# Recognition of an acyl carrier protein by a helical minibinder

The target was an acyl carrier protein from Streptosporangiaceae, and the binder was an 86-residue miniprotein.

Target sequence: MSSEARADQDVRARIRSIILQVAPNPEGVRASETRLIEDLGYHSLALLELGFTMEDEFDLPPLDQAQVQHITTVEEVEDLVLDLLRASAEG

Starting binder: SESEEERRRRRIFRRQLRRFKRMLEFVKKLLRENPGDEEKYEIYEEIRDFILRNIEFLESGSGDPEDIKMVEEAQEELEELLKEVA

Predicted structure:
């Protein structure tokens, strides 16, 4: 595993830890695709708090509705945050 | 001159104030739309009132070290309140 791939996996683990910390129902985690609302119990305020927590943890600019409106799973949150971190590193 | 620690504390306060103001606007929207569920309505009101008290504190705050601990405790309390909504 390359050092870049290990770094990405470390970041994904950190993201998953935060998602479970904020989740109203962390017991709903699954071995495969885990959904924020249906599996982890996220409601509108919890989703907003998750967004704020990610912004602060990863030093992201404020997330807007267009960036997040289609996100439904844990992996999709991971992908978004990693994409934003990569864009920041290139700029 | 302001120390590095004082600058860090001020950034934490400004960040938290912005987060509470953004969440307050969203909670106000939820209350205006009337969720139809009396239990959720009461929880949203509790969250709104909690946020308002913390905004007043943060806007009046001096950035003292003990105020940072209060910010951390407020965030933990918010997280507990959000779990009651579910």
């Amino acid at each position: 595993m390359s050092s870049e791939a290990r770094a990405d996996q470390d970041v994904r683990a950190r993201i998953r830890s935060i998602i479970l910390q904020v989740a109203p129902n962390p017991e709903g985690v699954r071995a495969s695709e885990t959904r924020l609302i249906e599996d982890l119990g996220y409601h509108s305020l919890a989703l907003l708090e998750l967004g704020f927590t990610m912004e602060d943890e990863f030093d992201l600019p404020p997330l807007d509705q267009a960036q997040v409106q289609h996100i439904t799973t844990v992996e999709e949150v991971e992908d978004l945050v990693l994409d934003l971190l990569r864009a920041s590193a290139e700029g | 001159s302001e120390s590095e620690e004082e600058r860090r504390r001020r950034r934490i306060f400004r960040r938290q104030l912005r987060r509470f103001k953004r969440m307050l606007e969203f909670v106000k929207k939820l209350l205006r739309e009337n969720p139809g569920d009396e239990e959720k309505y009461e929880i949203y009101e509790e969250i709104r009132d909690f946020i308002l008290r913390n905004i007043e504190f943060l806007e009046s705050g001096s950035g003292d070290p003990e105020d940072i601990k209060m910010v951390e405790e407020a965030q933990e309390e918010l997280e507990e309140l959000l779990k009651e909504v579910a």

The target's site was largely helical. It combined a hydrophobic patch (Leu45, Leu48 and Phe52) with acidic side chains (Glu49, Glu55, Asp56 and Asp59), and took in His43 and the stretch from Gln21 to Pro24.

All structures, and all effects of mutation on binding, were computed rather than measured. Each mutant was made from the parent sequence, meaning the best binder so far. Mutated residues belong to the binder, and their contact partners to the target.

## 1. Glutamine in place of Glu79

Glu79, on the binder's third helix, lay near the like charge of target Glu49. Under the mutation to glutamine, predicted affinity moved upward, and the change was kept. Gln79 rested against Glu49 and hydrogen-bonded to it and Gln21. The neutral amide probably turned a repulsion into an attraction.

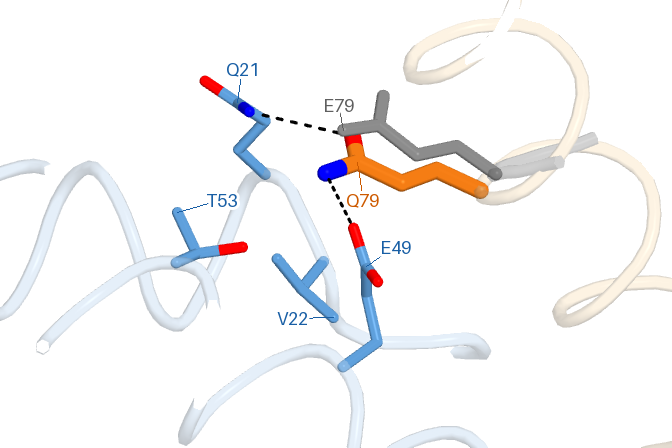
Glutamine (orange) in place of Glu79 (gray), with target Gln21, Val22, Glu49 and Thr53 in blue. Throughout, dashed lines are the polar contacts of just the one model drawn; the discussion ignores those that don't recur across predictions.

## 2. Isoleucine in place of Leu82

Leu82, a turn further along, touched target His43, Leu45 and Glu49 and made a backbone hydrogen bond to His43. The mutant was predicted to bind more tightly and became the parent sequence. Ile82 kept the hydrogen bond but exchanged packing against His43 for Ala46, suggesting that its branching fitted this surface better.

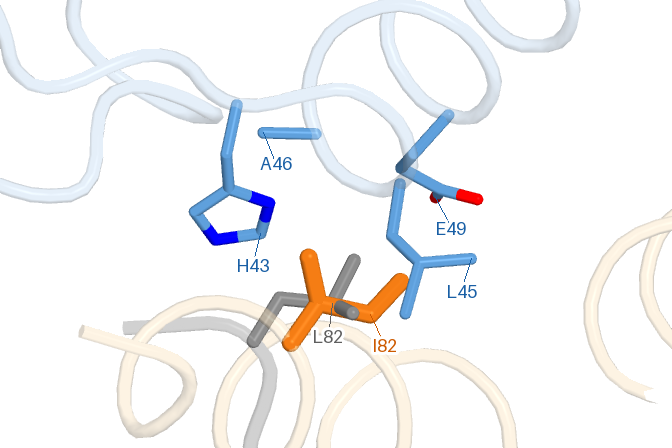
Isoleucine in place of Leu82, with target His43, Leu45, Ala46 and Glu49.

## 3. Mutations at 19, 22, 47 and 82

Tryptophan was put in place of Arg19, tyrosine of Arg22, methionine of Ile47 and phenylalanine of Ile82. Both first-helix arginines had lain against target Phe52 and paired with nearby acids. Ile47 had grazed Leu45, which Ile82 also touched.

The computed affinity showed a steep decline from the parent sequence, and the mutant was discarded. No reliable binding mode emerged. Lost charge pairing or added bulk may have contributed, but no single mutation could be blamed.

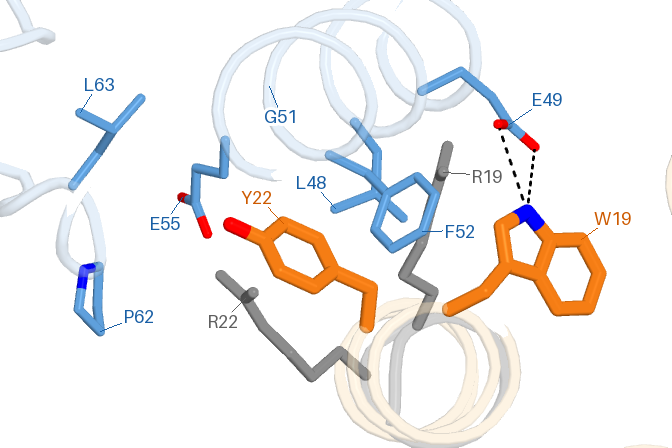
Tyrosine in place of Arg22 and tryptophan in place of Arg19, with target residues including Glu49, Phe52 and Glu55.

## 4. Arginine in place of Ile43

Ile43, on the binder's second helix, had no lasting contact with the target. Where arginine was introduced, predicted affinity climbed, and the mutation was carried forward. Arg43 made no lasting contact either, so the contacts did not explain the gain.

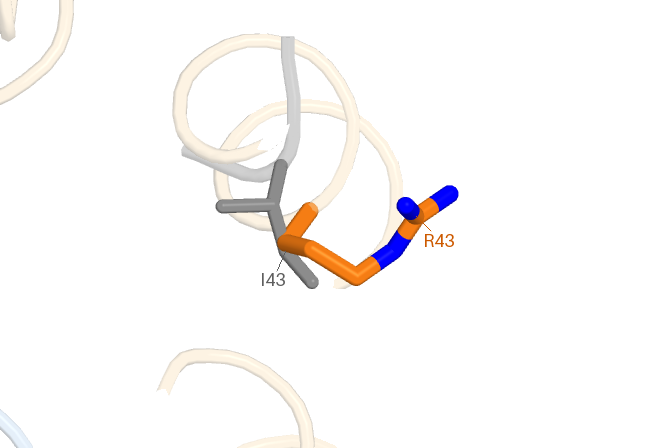
Arginine in place of Ile43, with no target residue near enough to be drawn.

## 5. Glutamine in place of Arg19

Arg19 formed salt bridges with target Glu49 and Asp56, hydrogen-bonded to Thr53 and leaned on Phe52. Under this mutation, modelled affinity moved sharply downward, and the parent sequence stood. Gln19 engaged only Phe52, by packing and a hydrogen bond to its backbone, while binder Lys83 lost touch with target Ala23. The likely cost was the loss of salt bridges with nothing to replace them.

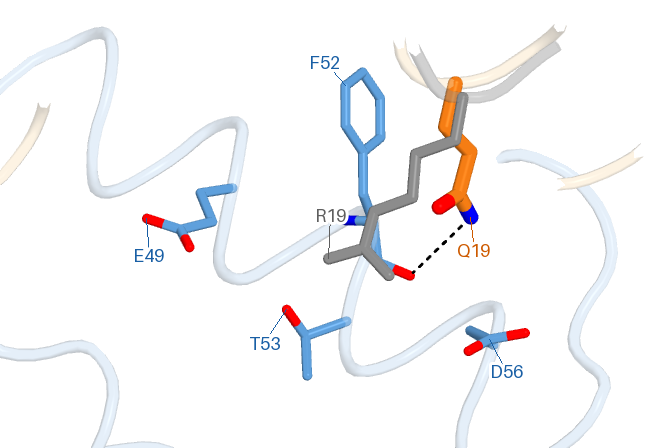
Glutamine in place of Arg19, with target Glu49, Phe52, Thr53 and Asp56.

## 6. Leucine in place of Phe26

Phe26, on the first helix, covered target Ser44, Leu45 and Leu48. The mutant was expected to bind on a par with the parent sequence and was not adopted. Leu26 covered the same residues, so an aromatic ring seemed dispensable. Among several shifts nearby, binder Arg19 traded its salt bridge with target Glu49 for one with Glu55.

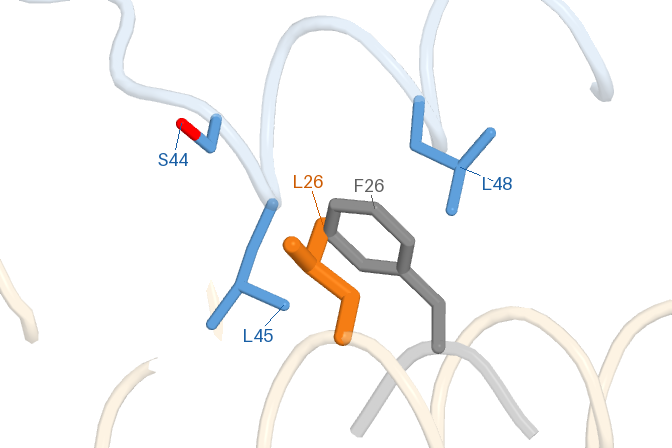
Leucine in place of Phe26, with target Ser44, Leu45 and Leu48.

## 7. Tyrosine in place of Phe26

This mutation added a hydroxyl to the ring lying over the same patch. Predicted affinity showed no real departure from the parent sequence, which was retained. Tyr26 preserved the contacts, its hydroxyl apparently tolerated but unrewarded.

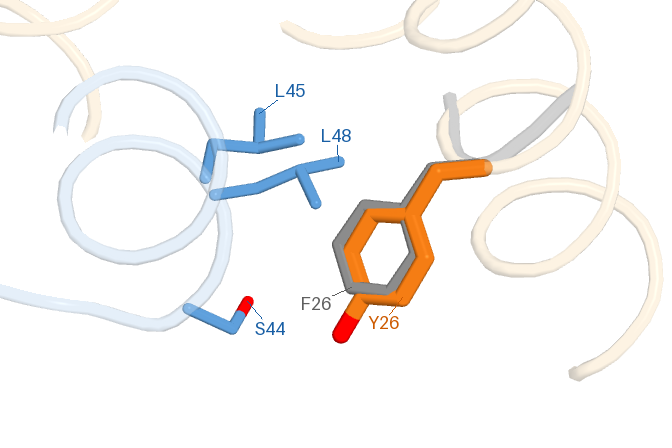
Tyrosine in place of Phe26, with target Ser44, Leu45 and Leu48.

## 8. Phenylalanine in place of Arg15

Arg15, on the first helix, touched target Asp56 and formed a salt bridge with Asp59. Where phenylalanine replaced it, computed affinity slipped, so arginine stayed. Phe15 still touched Asp56 but could not pair with Asp59, and binder Arg19 lost its hold on Asp56. A nonpolar ring was probably a poor partner for these carboxylates.

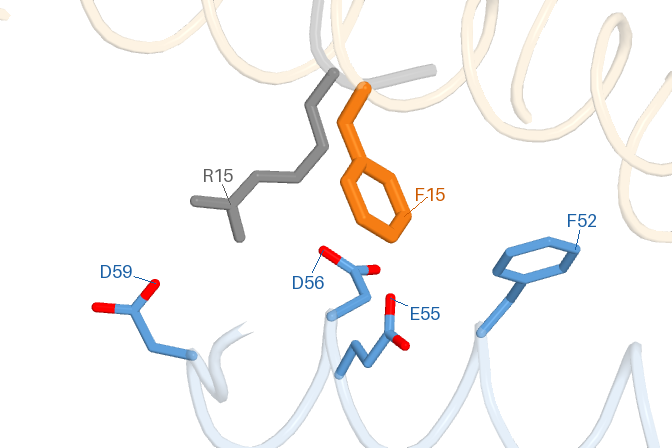
Phenylalanine in place of Arg15, with target Phe52, Glu55, Asp56 and Asp59.

## 9. Isoleucine in place of Lys83

Lys83, on the third helix, lay along target Val22, Ala23 and Pro24 and hydrogen-bonded to the backbone of Gln21. Under the change to isoleucine, predicted affinity fell, and the mutant was set aside. Ile83 reached only Pro24, and binder Gln79 parted from target Glu49. Lysine's length and terminal amine both appeared useful.

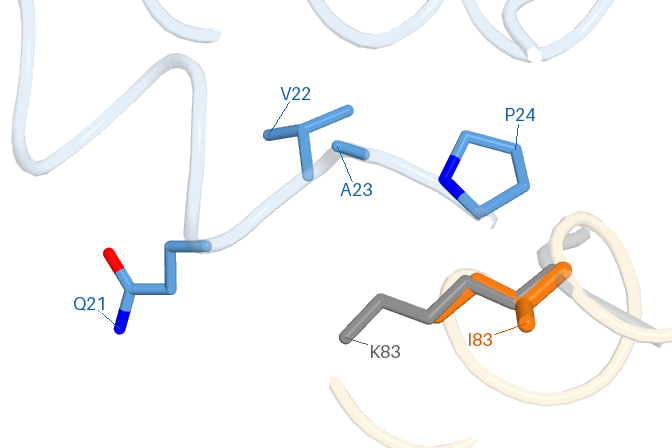
Isoleucine in place of Lys83, with target Gln21, Val22, Ala23 and Pro24.

## 10. Arginine in place of Met23

Met23, on the first helix, nestled among target Leu48, Glu49 and Phe52. The mutant was predicted to bind far more loosely and was dropped. It could not be placed on the target with confidence. A charge was probably costly in this mostly hydrophobic spot, even with Glu49 close by.

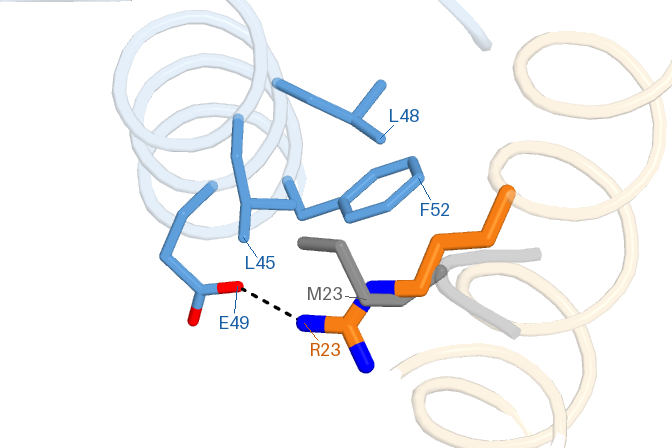
Arginine in place of Met23, with target Leu45, Leu48, Glu49 and Phe52.

## 11. Mutations at 26, 27, 78 and 83

This mutant had tyrosine in place of Phe26, leucine of Val27, phenylalanine of Leu78 and methionine of Lys83. Phe26 and Val27 had shared target Leu45, Leu78 had brushed Glu49, and Lys83 had spanned Gln21 to Pro24.

Modelled affinity declined greatly, and none of the mutations was kept. Tyr26 and Leu27 preserved their positions' contacts and Phe78 settled against Glu49, but Met83 only skimmed Pro24. Position 83 was a plausible culprit, given mutant 9, although its effect was not isolated here.

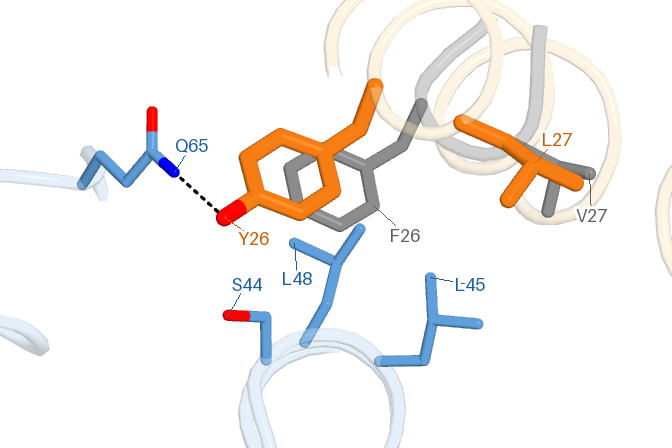
Tyrosine in place of Phe26 and leucine in place of Val27, with target Ser44, Leu45, Leu48 and Gln65.

## 12. Mutations at 15, 78, 85 and 86

Tyrosine stood in place of Arg15, methionine of Leu78, asparagine of Val85 and leucine of Ala86. Arg15 had engaged target Asp56 and Asp59, and Leu78 had scarcely reached Glu49. In the binder's tail, Val85 had met His43 and Ala86 had met Pro24.

Where these mutations were combined, predicted affinity dropped steeply, leaving the parent sequence in place. The modelled complex was too uncertain to reveal a cause.

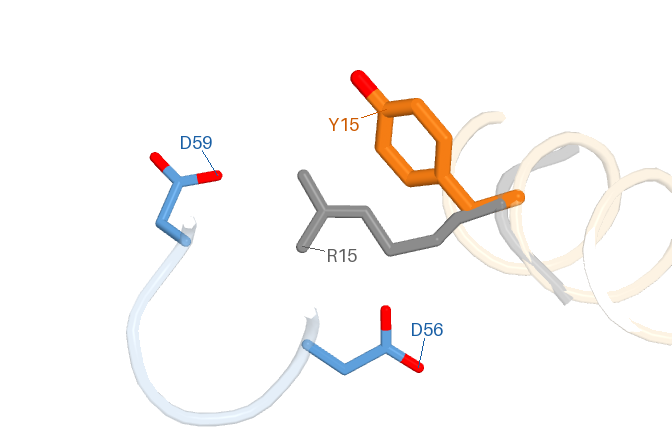
Tyrosine in place of Arg15, overlaid on the parent's pose, with target Asp56 and Asp59.

## 13. Mutations at 19, 26, 75 and 86

Glutamine was put in place of Arg19, leucine of Phe26, arginine of Gln75 and proline of Ala86. Arg19 had bridged target Glu49 and Asp56, Phe26 had covered Ser44, Leu45 and Leu48, and Ala86 had touched Pro24. Gln75, on the third helix, had no persistent partner.

Under these mutations, predicted affinity moved upward, and all four entered the parent sequence. Arg75 formed salt bridges with Glu49 and Asp56, while Gln19 lay against Phe52 and hydrogen-bonded to Glu55 and Asp56. Leu26 held the same patch, and Pro86 made no steady contact. Elsewhere, binder Met23 gained target Leu45 and binder Gln79 gained Thr53, although binder Arg22 lost its bridge to Glu55.

Arg75 had probably taken over the charge pairing of Arg19, which would explain why the glutamine so costly in mutant 5 was acceptable here. The gain could be credited only to the combination.

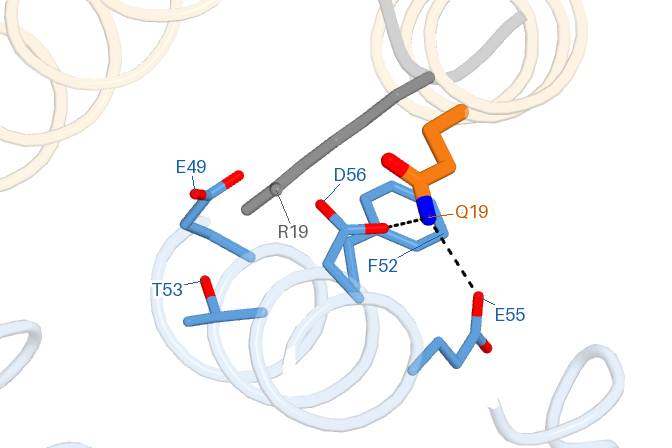
Glutamine in place of Arg19, with target Glu49, Phe52, Thr53, Glu55 and Asp56.

## 14. Mutations at 8, 22, 25 and 42

This mutant carried glutamate in place of Arg8, methionine of Arg22, and alanine of both Glu25 and Glu42. Only Arg22 had made steady contact, with target Phe52.

Binding was expected to be far looser, and the mutant was rejected. Met22 still touched Phe52, and Ala25 grazed Gln65. Binder Arg75 and Lys83 lost some packing, yet binder Arg18 gained a salt bridge with target Glu55. These mixed shifts did not account for so large a decline.

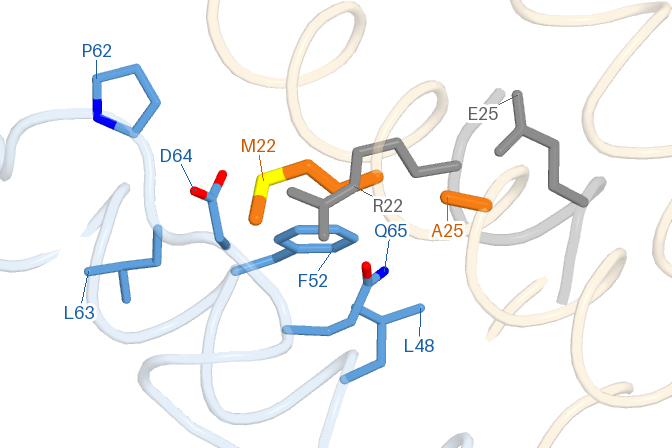
Methionine in place of Arg22 and alanine in place of Glu25, with target residues including Leu48, Phe52 and Gln65.

## 15. Mutations at 15, 30, 78 and 82

Phenylalanine stood in place of both Arg15 and Leu30, isoleucine of Leu78 and glutamate of Ile82. Arg15 had paired with target Asp56 and Asp59, Leu30 had touched Leu45, Leu78 had brushed Glu49, and Ile82 had sat against Leu45, Ala46 and Glu49.

Computed affinity showed a large decline from the parent sequence, which was retained. No dependable arrangement of the complex was found. A carboxylate near Glu49 and the loss of Arg15 were both plausible liabilities, but their effects could not be separated.

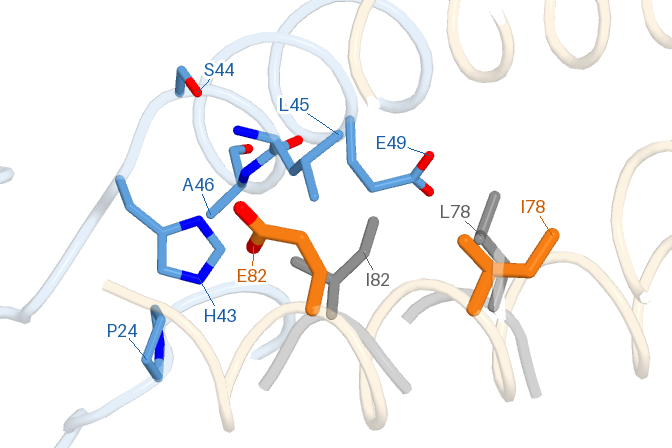
Glutamate in place of Ile82 and isoleucine in place of Leu78, overlaid on the parent's pose, with target residues including His43, Leu45, Ala46 and Glu49.

## 16. Lysine in place of Met23

Met23 now contacted target Leu45, Leu48, Glu49 and Phe52. Where lysine replaced it, predicted affinity fell sharply, and methionine stayed. As with arginine, no trustworthy binding mode emerged, again suggesting that this patch resisted burying a positive charge.

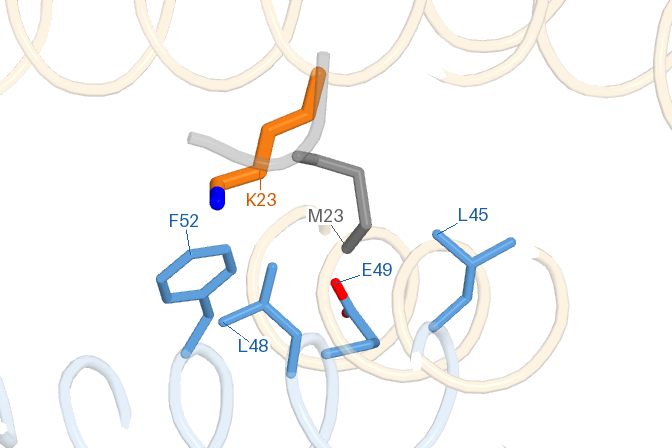
Lysine in place of Met23, overlaid on the parent's pose, with target Leu45, Leu48, Glu49 and Phe52.

## 17. Glutamine in place of Lys28

Lys28, on the first helix, had no regular partner on the target. Under this mutation, predicted affinity did not move appreciably, and the parent sequence was kept. Gln28 also lacked a partner, consistent with a position outside the interface.

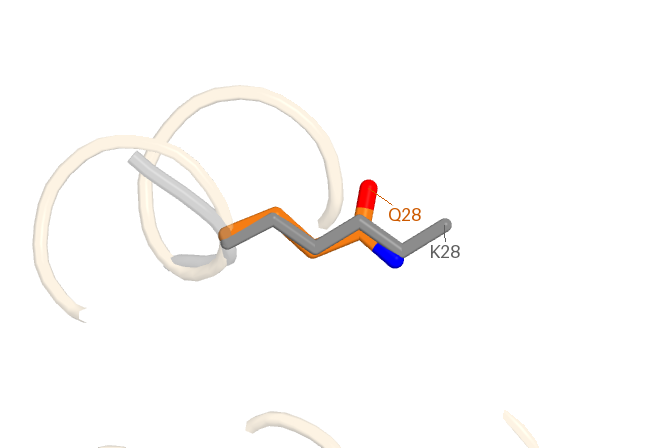
Glutamine in place of Lys28, with no target residue near enough to be drawn.

## What the target asks of a binder

Mutant 13 was the best design overall, with predicted binding far better than at the start and a confidently modelled interface. It carried Gln19, Leu26, Arg43, Arg75, Gln79, Ile82 and Pro86.

Final binder: SESEEERRRRRIFRRQLRQFKRMLELVKKLLRENPGDEEKYERYEEIRDFILRNIEFLESGSGDPEDIKMVEEAREELQELIKEVP

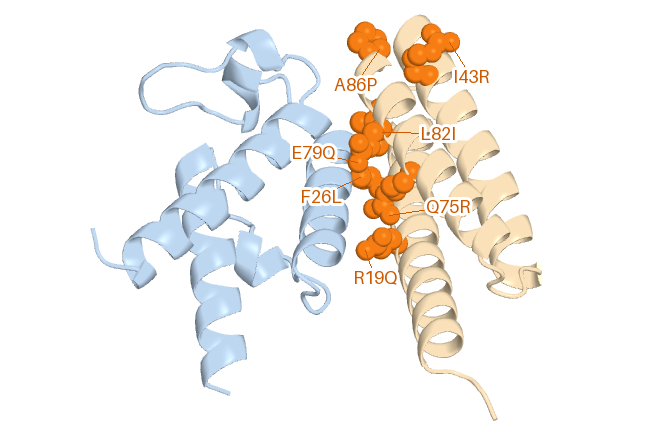
The final complex, with the target in pale blue, the binder in pale orange and side chains that differ from the start as orange spheres.

The predictions favored a nonpolar centre, with binder Met23, Leu26, Leu30, Tyr44 and Ile82 gathered around target Leu45. Position 26 accepted leucine, phenylalanine or tyrosine, whereas position 82 preferred isoleucine to leucine.

Around that centre, they favored positive and polar side chains: arginine at 15 for target Asp56 and Asp59, arginine at 19 or 75 for Glu49 and Asp56, a neutral amide at 79 beside Glu49, and lysine at 83 to reach the backbone of Gln21. They disfavored a positive charge at 23, an acid facing target Glu49, nonpolar replacements at 15 or 83, and removal of binder Arg19 without another partner for its acids.